The target was a gamma-glutamylcyclotransferase from Alphaproteobacteria: MRVPLYFAYGSNMDASAMAARCPRSRLIGRGRLAGYRTILMASGFVSVAPDRRMSVHGVLWDVAVGDVAALDRYEDVARGLYAKKNFAILREPVGSVHALTYVGGRPDLGAAPRGYFDGVIAAARAQALPGDYIDYLSGLPSIHQSGRRP

The starting design was a 69-residue minibinder: SDKELQEYMQSLVDVFKQMGEVPEKDIKELEKAAKENDAAEFIKLAKEAGLENVFSKEQLKHLEKLAEQ

Modelled complex:
């Protein structure tokens, strides 16, 4: 039985972490969610918000049914930290697919551990995401810390 | 293949739907072109709706090549 593709734009872009968490996963390639921007929630965890001008960059994984359960636990779906969505994801260099994506739910739930976002940046670099997108990500902690909305 | 092209155009319609703020009329016209496997009409409609900039340069070139067929 075929399982859905999974679009990762946060910590699960890290291939080592993903291999440990979802041992049957296979990296498909880079993708982007058009019409959204990456944000930091009050908790410090990443999410997405609508913005017609921008895209969220990340990677697509082929995952097994059992790996989805592991992802749901990691994303704390049961407590509402993240909610599951099915988004159309544009592939590199061409094409598009629908993929499971985790979107932030309760903004007050949990707190991202120290170094979490540095890990997201490192994973984005390791996956060779576009340099201007990585520059955008690098600026998010400054905006978040100021308490001002972008 | 025709199936792959049709699925690709339908996936692009889904991208436009999920972005929001695209008029329903434009979505319906794009869906019709995708169902009819008419890449030339699809590209024309996307340009008229101001959606050309959603594509990467590579994606647009790919669609334009398909439309020549």
């Amino acid at each position: 039985m075929r399982v859905p593709l999974y679009f990762a734009y946060g910590s699960n872009m890290d291939a080592s972490a993903m291999a440990a968490r979802c041992p049957r996963s296979r990296l498909i390639g880079r993708g982007r969610l058009a019409g959204y921007r990456t944000i930091l929630m009050a908790s410090g965890f990443v999410s997405v918000a609508p913005d017609r001008r921008m895209s969220v960059h990340g990677v697509l994984w082929d995952v097994a049914v059992g790996d989805v359960a592991a992802l749901d636990r990691y994303e704390d779906v049961a407590r509402g930290l993240y909610a599951k969505k099915n988004f159309a994801i544009l592939r590199e260099p061409v094409g598009s697919v629908h993929a499971l994506t985790y979107v932030g739910g309760r903004p007050d739930l949990g707190a991202a551990p120290r170094g979490y976002f540095d890990g997201v940046i490192a994973a984005a670099r390791a996956q060779a995401l576009p340099g201007d997108y990585i520059d955008y990500l690098s600026g998010l902690p400054s905006i978040h810390q100021s308490g001002r909305r972008p | 293949s025709d199936k792959e092209l049709q699925e690709y155009m339908q996936s692009l319609v889904d991208v436009f739907k999920q972005m929001g703020e695209v008029p329903e009329k434009d979505i319906k016209e794009l869906e019709k072109a995708a169902k009819e496997n008419d890449a030339a009409e699809f590209i024309k409609l996307a340009k008229e709706a101001g959606l050309e900039n959603v594509f990467s340069k590579e994606q647009l070139k790919h669609l334009e090549k398909l439309a020549e067929q």

The site comprised target strand residues R32–A34, Y36, N86–A88, L90, R91 and S96–H98, with loop residues G35, R52 and P93–G95. The binder's first helix lay across it, from Y8 at target G95 to M19 at target G35, while binder V54, Q59 and H62 met target R32 and V94. All structures and binding outcomes here were computed, and none was measured. Each step mutated the incumbent, the best binder up to that point.

The first step was K28→E, in helix 2, where the lysine made no lasting contact with the target. With it in place, predicted binding stayed level. The glutamate made none either, which probably explains why reversing the charge mattered so little. The mutation was set aside.

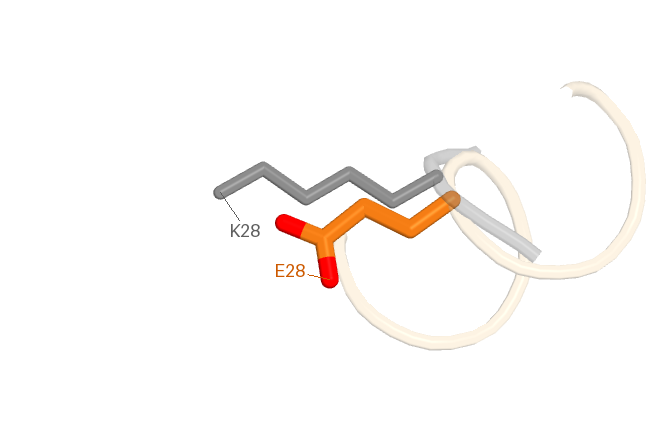
K28→E with no target residue in range; close-ups show old side chains in gray, new ones in orange and target residues in blue. Throughout, dashed lines are the polar contacts of just the one model drawn; some don't hold up in repeat predictions, and the text doesn't count them.

A49→G removed a helix 3 methyl group from a residue that only grazed target R52. Compared with the incumbent, it produced equivalent predicted binding. Glycine grazed R52 too, so the methyl apparently contributed little. Alanine stayed.

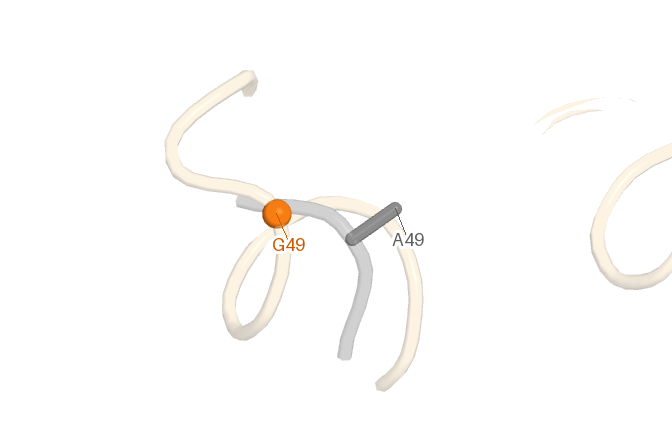
A49→G, with no target residue near enough to draw.

F55→L changed a loop phenylalanine that brushed target R32. It made the binder bind better in the prediction and was carried forward. Leucine settled against target L90, although binder Q59 lost its hydrogen bond to R32. The smaller, branched side chain probably fitted this hydrophobic spot better than the ring.

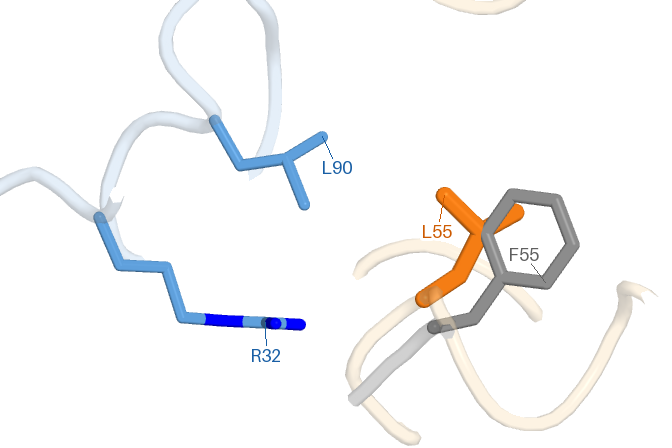
F55→L beside target R32 and L90.

V15→K replaced the helix 1 valine resting on target A88 and L90. The variant lost a great deal of predicted affinity. No reliable complex emerged, plausibly because a long, charged side chain could not be buried against these nonpolar residues.

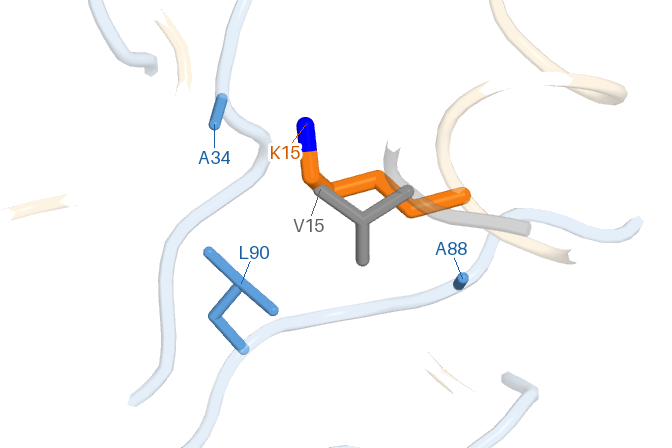
V15→K near target A34, A88 and L90.

M19→Y/K28→E combined the remote charge reversal with a change to the helix 1 methionine touching target A34 and G35. This variant was predicted to bind far more avidly and became the incumbent. Tyrosine lay against target G35 and R52. Beside it, the binder's G20 backbone gained a hydrogen bond to R52 and E21 leaned on the same arginine, while binder Y8 added contact with target S96. Since K28→E had been neutral alone and still touched nothing, the tyrosine probably deserved the credit: a flat ring can cover a glycine and lie along an arginine.

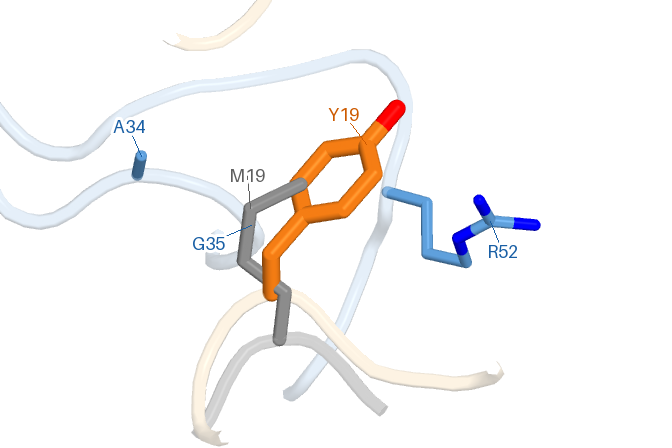
M19→Y with target A34, G35 and R52.

Y8→W/L12→A altered helix 1 where the tyrosine met target G95 and S96 and the leucine met S96. The prediction classed the pair as strongly affinity-reducing. Tryptophan touched V94 and G95 instead, and alanine hardly reached S96. New hydrogen bonds from binder S11 and Y19 did not compensate. Thinner packing around S96 may have been the cost, but neither mutation was tried alone.

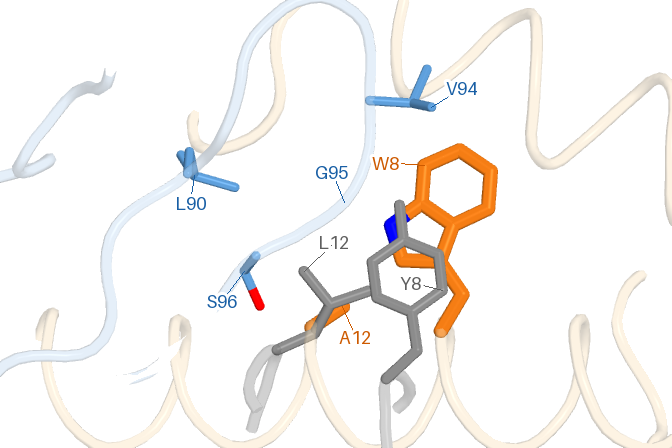
Y8→W/L12→A near target L90 and V94–S96.

Q18→D shortened a helix 1 glutamine that lay against target F87 and A88 and hydrogen-bonded to the A88 backbone. With aspartate in place, predicted binding fell sharply. That bond and the F87 contact survived, and a backbone bond to target Y36 appeared, but packing against A88 went, as did binder Q59's contact with target L90. Aspartate was probably too short and too highly charged to cover this surface.

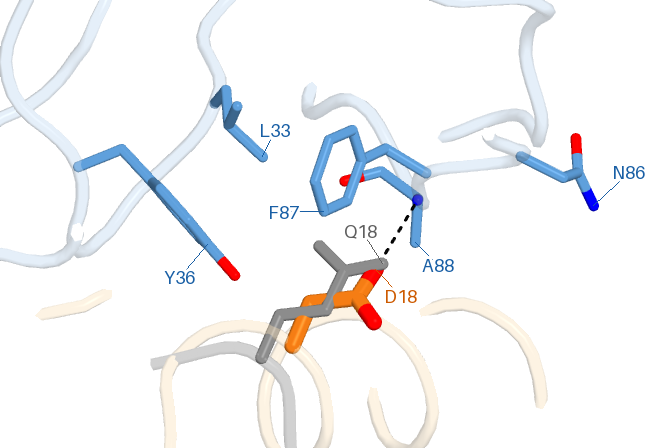
Q18→D among target Y36, F87 and A88.

Y19→I/L55→E replaced the ring against target G35 and R52 and the leucine against target L90. Together they produced looser predicted binding than the incumbent. Isoleucine touched A34 instead, and glutamate formed a salt bridge with target R32. Binder V54 and Q59 lost their hydrogen bonds to R32 and the R91 backbone, respectively. The new ion pair apparently could not repay the combined losses.

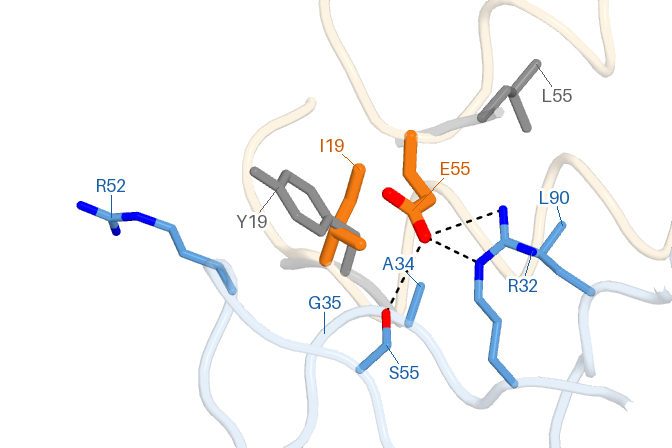
Y19→I/L55→E near target R32, A34, G35, R52 and L90.

L55→Y/Q59→N changed that leucine and a helix 4 glutamine, which touched target L90 and V94 and hydrogen-bonded to the backbone of R91 and G95. The pair made modelled binding much worse. The complex could not be placed with confidence, so it is only a guess that the ring crowded L90 or the shorter amide fell short.

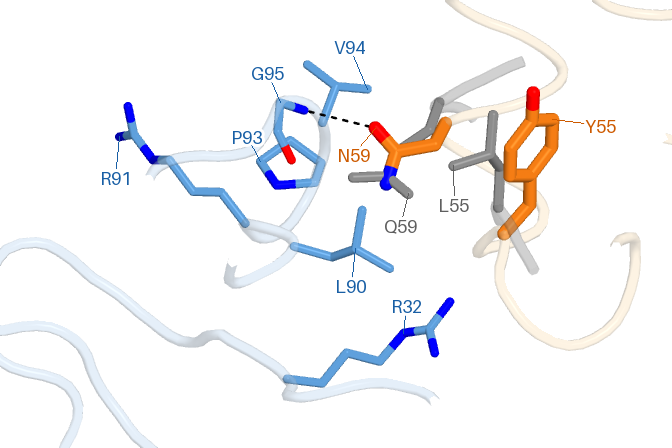
L55→Y/Q59→N beside target R32, L90, R91 and V94.

Y8→F/Q59→N shortened the same glutamine and took the hydroxyl off the tyrosine at target G95 and S96. The variant lost much of its predicted affinity. Asparagine kept V94 and the G95 bond but no longer reached L90 or R91, and phenylalanine traded S96 for V94. Binder S11 also lost its side-chain hold on S96. Either mutation could have loosened this part of the interface.

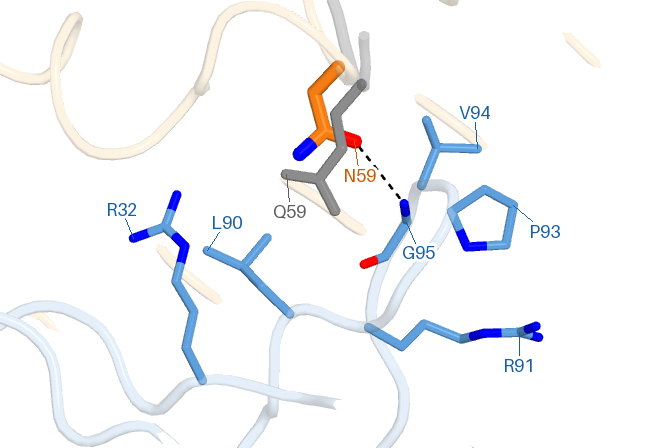
Q59→N with target L90, R91, V94 and G95.

V15→D/L55→F changed two hydrophobic residues touching target L90, the valine also touching A88. This variant was expected to bind far less avidly than the incumbent. It yielded no trustworthy arrangement. Burying a charge at 15 was the likely problem, as with lysine, though the mutation also undid the earlier gain at 55.

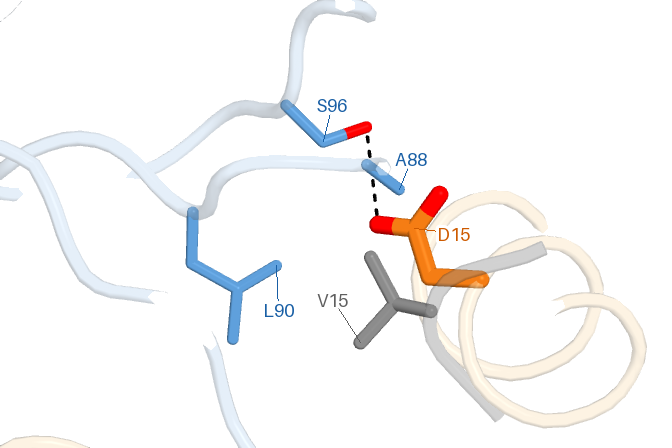
V15→D near target A88, L90 and S96.

Y19→L/E21→W replaced the tyrosine at target G35 and R52 and the loop glutamate against R52. The pair was classed as reducing predicted affinity. Tryptophan kept contact with R52, but leucine, like isoleucine, touched A34 instead, and binder Y8, S11 and V15 lost packing. The missing tyrosine was a plausible cause, while tryptophan's own effect remained unknown.

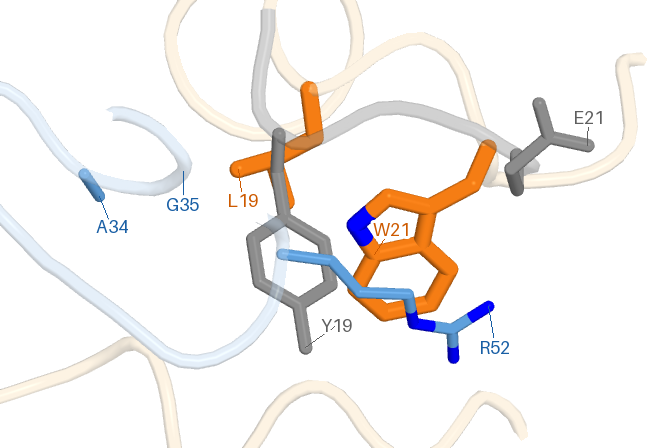
Y19→L/E21→W with target A34, G35 and R52.

Y8→H/V54→W changed the tyrosine at target G95 and S96 and a loop valine whose backbone hydrogen-bonded to target R32. With both in place, predicted binding dropped steeply. Histidine touched only V94. Tryptophan kept the R32 bond and spread over target A34, G35 and R52, but binder G20 and E21 lost R52, and D14 lost its bond to target H98. The bulky ring may have displaced existing contacts, although the histidine could share the blame.

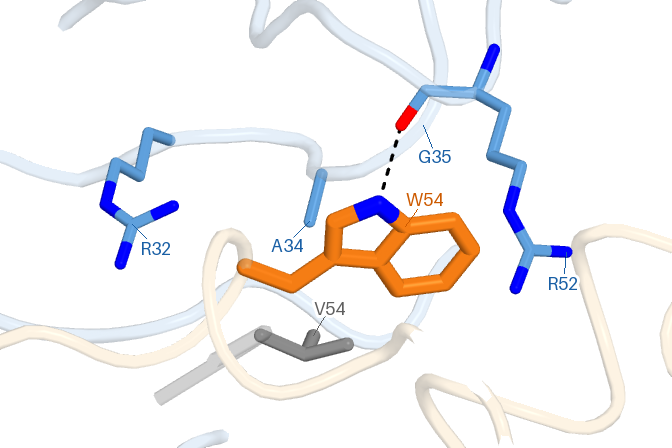
V54→W among target R32, A34, G35 and R52.

E58→M/Q59→R altered helix 4, where the glutamate skimmed target P93 and V94 and the glutamine bonded to the R91 and G95 backbone. The pair produced far looser predicted binding than the incumbent. No dependable pose was found. Arginine may have been unable to reproduce the amide's bonds, especially near target R32 and R91, but it was not isolated.

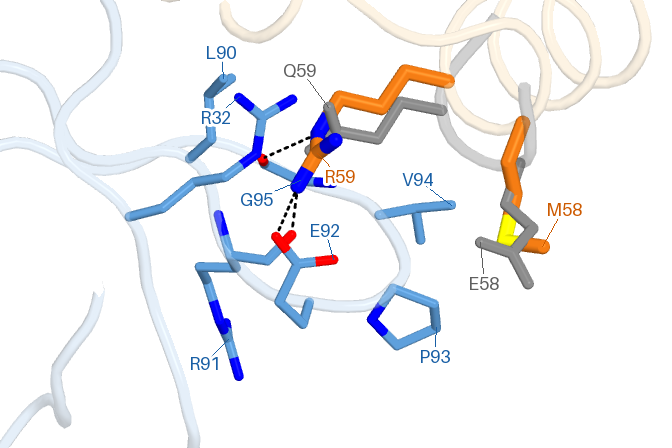
E58→M/Q59→R near target R32 and L90–G95.

Y19→I, now alone, removed the ring lying against target G35 and R52. It made the binder bind much worse in the prediction. Isoleucine touched A34 and G35, as methionine had, but missed R52, and binder L55 came off target L90. No aliphatic residue tried here reached R52, which supports a role for the ring. The loss exceeded that of Y19→I/L55→E, hinting that the glutamate had helped in that setting.

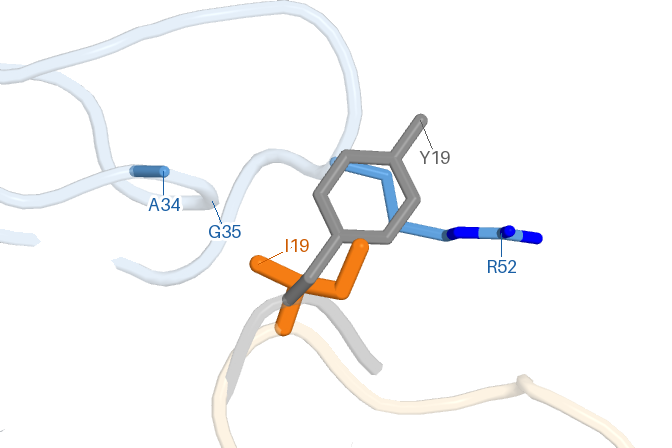
Y19→I with target A34, G35 and R52.

G20→D added a side chain to the loop glycine whose backbone hydrogen-bonded to target R52. The variant suffered a large loss of predicted affinity. Despite the nearby arginine, aspartate made no stable target contact, and binder L55 again left target L90. The turn probably needed a backbone shape that glycine adopts more easily.

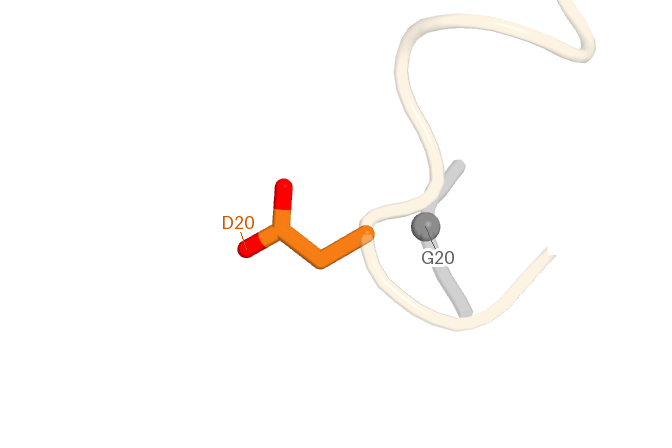
G20→D, with no target residue close enough to show.

Y8→D/E21→D put aspartates in place of the tyrosine at target G95 and S96 and the glutamate at target R52. This variant was predicted to bind far less avidly. D21 formed a salt bridge with R52, but D8 scarcely reached G95, and binder S11 lost its bond to S96. Lost aromatic packing may have outweighed the ion pair. Every replacement at 8 had given up S96, though each came with another mutation.

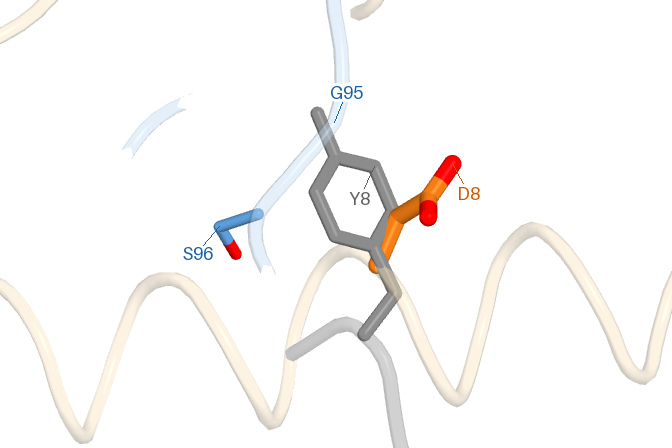
Y8→D beside target G95 and S96.

S11→Q lengthened the helix 1 serine that nestled against target S96 and hydrogen-bonded to it. The prediction classed it as strongly affinity-reducing. Glutamine still touched S96 but lost the bond, while binder Y8 left S96 and V15 left target A88. The longer side chain probably held the helix away from the strand.

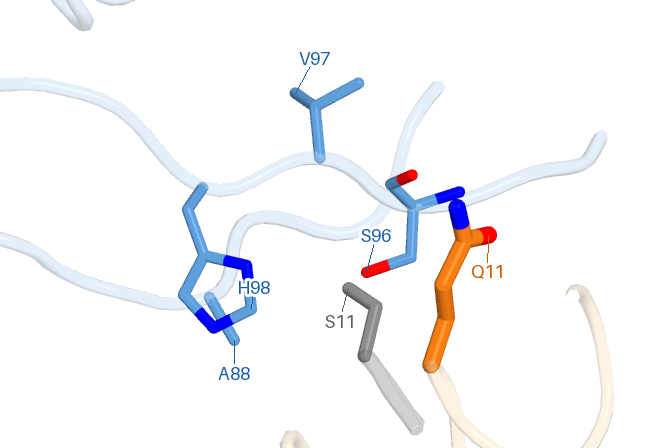
S11→Q near target A88 and S96–H98.

The best design overall carried M19→Y/K28→E/F55→L. It had a confidently modelled interface and was predicted to bind far better than the start: SDKELQEYMQSLVDVFKQYGEVPEKDIEELEKAAKENDAAEFIKLAKEAGLENVLSKEQLKHLEKLAEQ

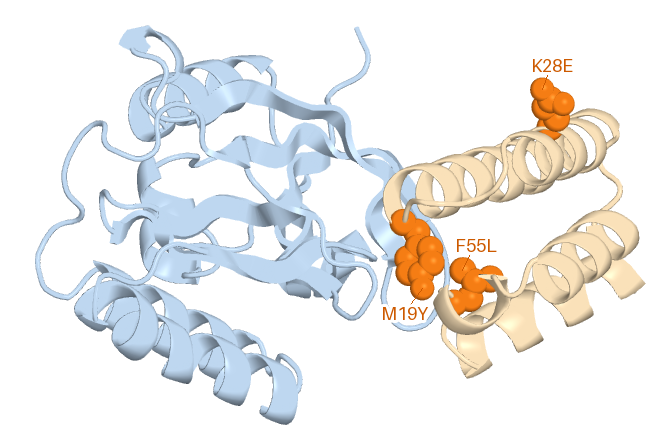
The final complex, target in pale blue and binder in pale orange, with the changed side chains as orange spheres.

For this target, the predictions favored a closely seated first helix: a small hydrogen-bonding serine at 11 against target S96, a compact hydrophobe at 15 against A88 and L90, and glutamine at 18 along F87 and A88. They favored tyrosine at 19 over target G35 and R52, followed by glycine at 20, and leucine at 55 against L90. Binder Y8, L12 and Q59 also looked worth keeping for their hold on the target's L90–S96 stretch, though that evidence came only from paired mutations. Binder D14 and H62 touched the target but went untested, while positions 28 and 49 tolerated the changes tried.

The predictions argued against charge at 15, a longer side chain at 11, aspartate at 18 or 20, aliphatic residues at 19 and, less certainly, large rings at 54 or 55. Variants that gained salt bridges to target R32 or R52 while giving up packing were predicted to bind less well than the design that kept the close fit.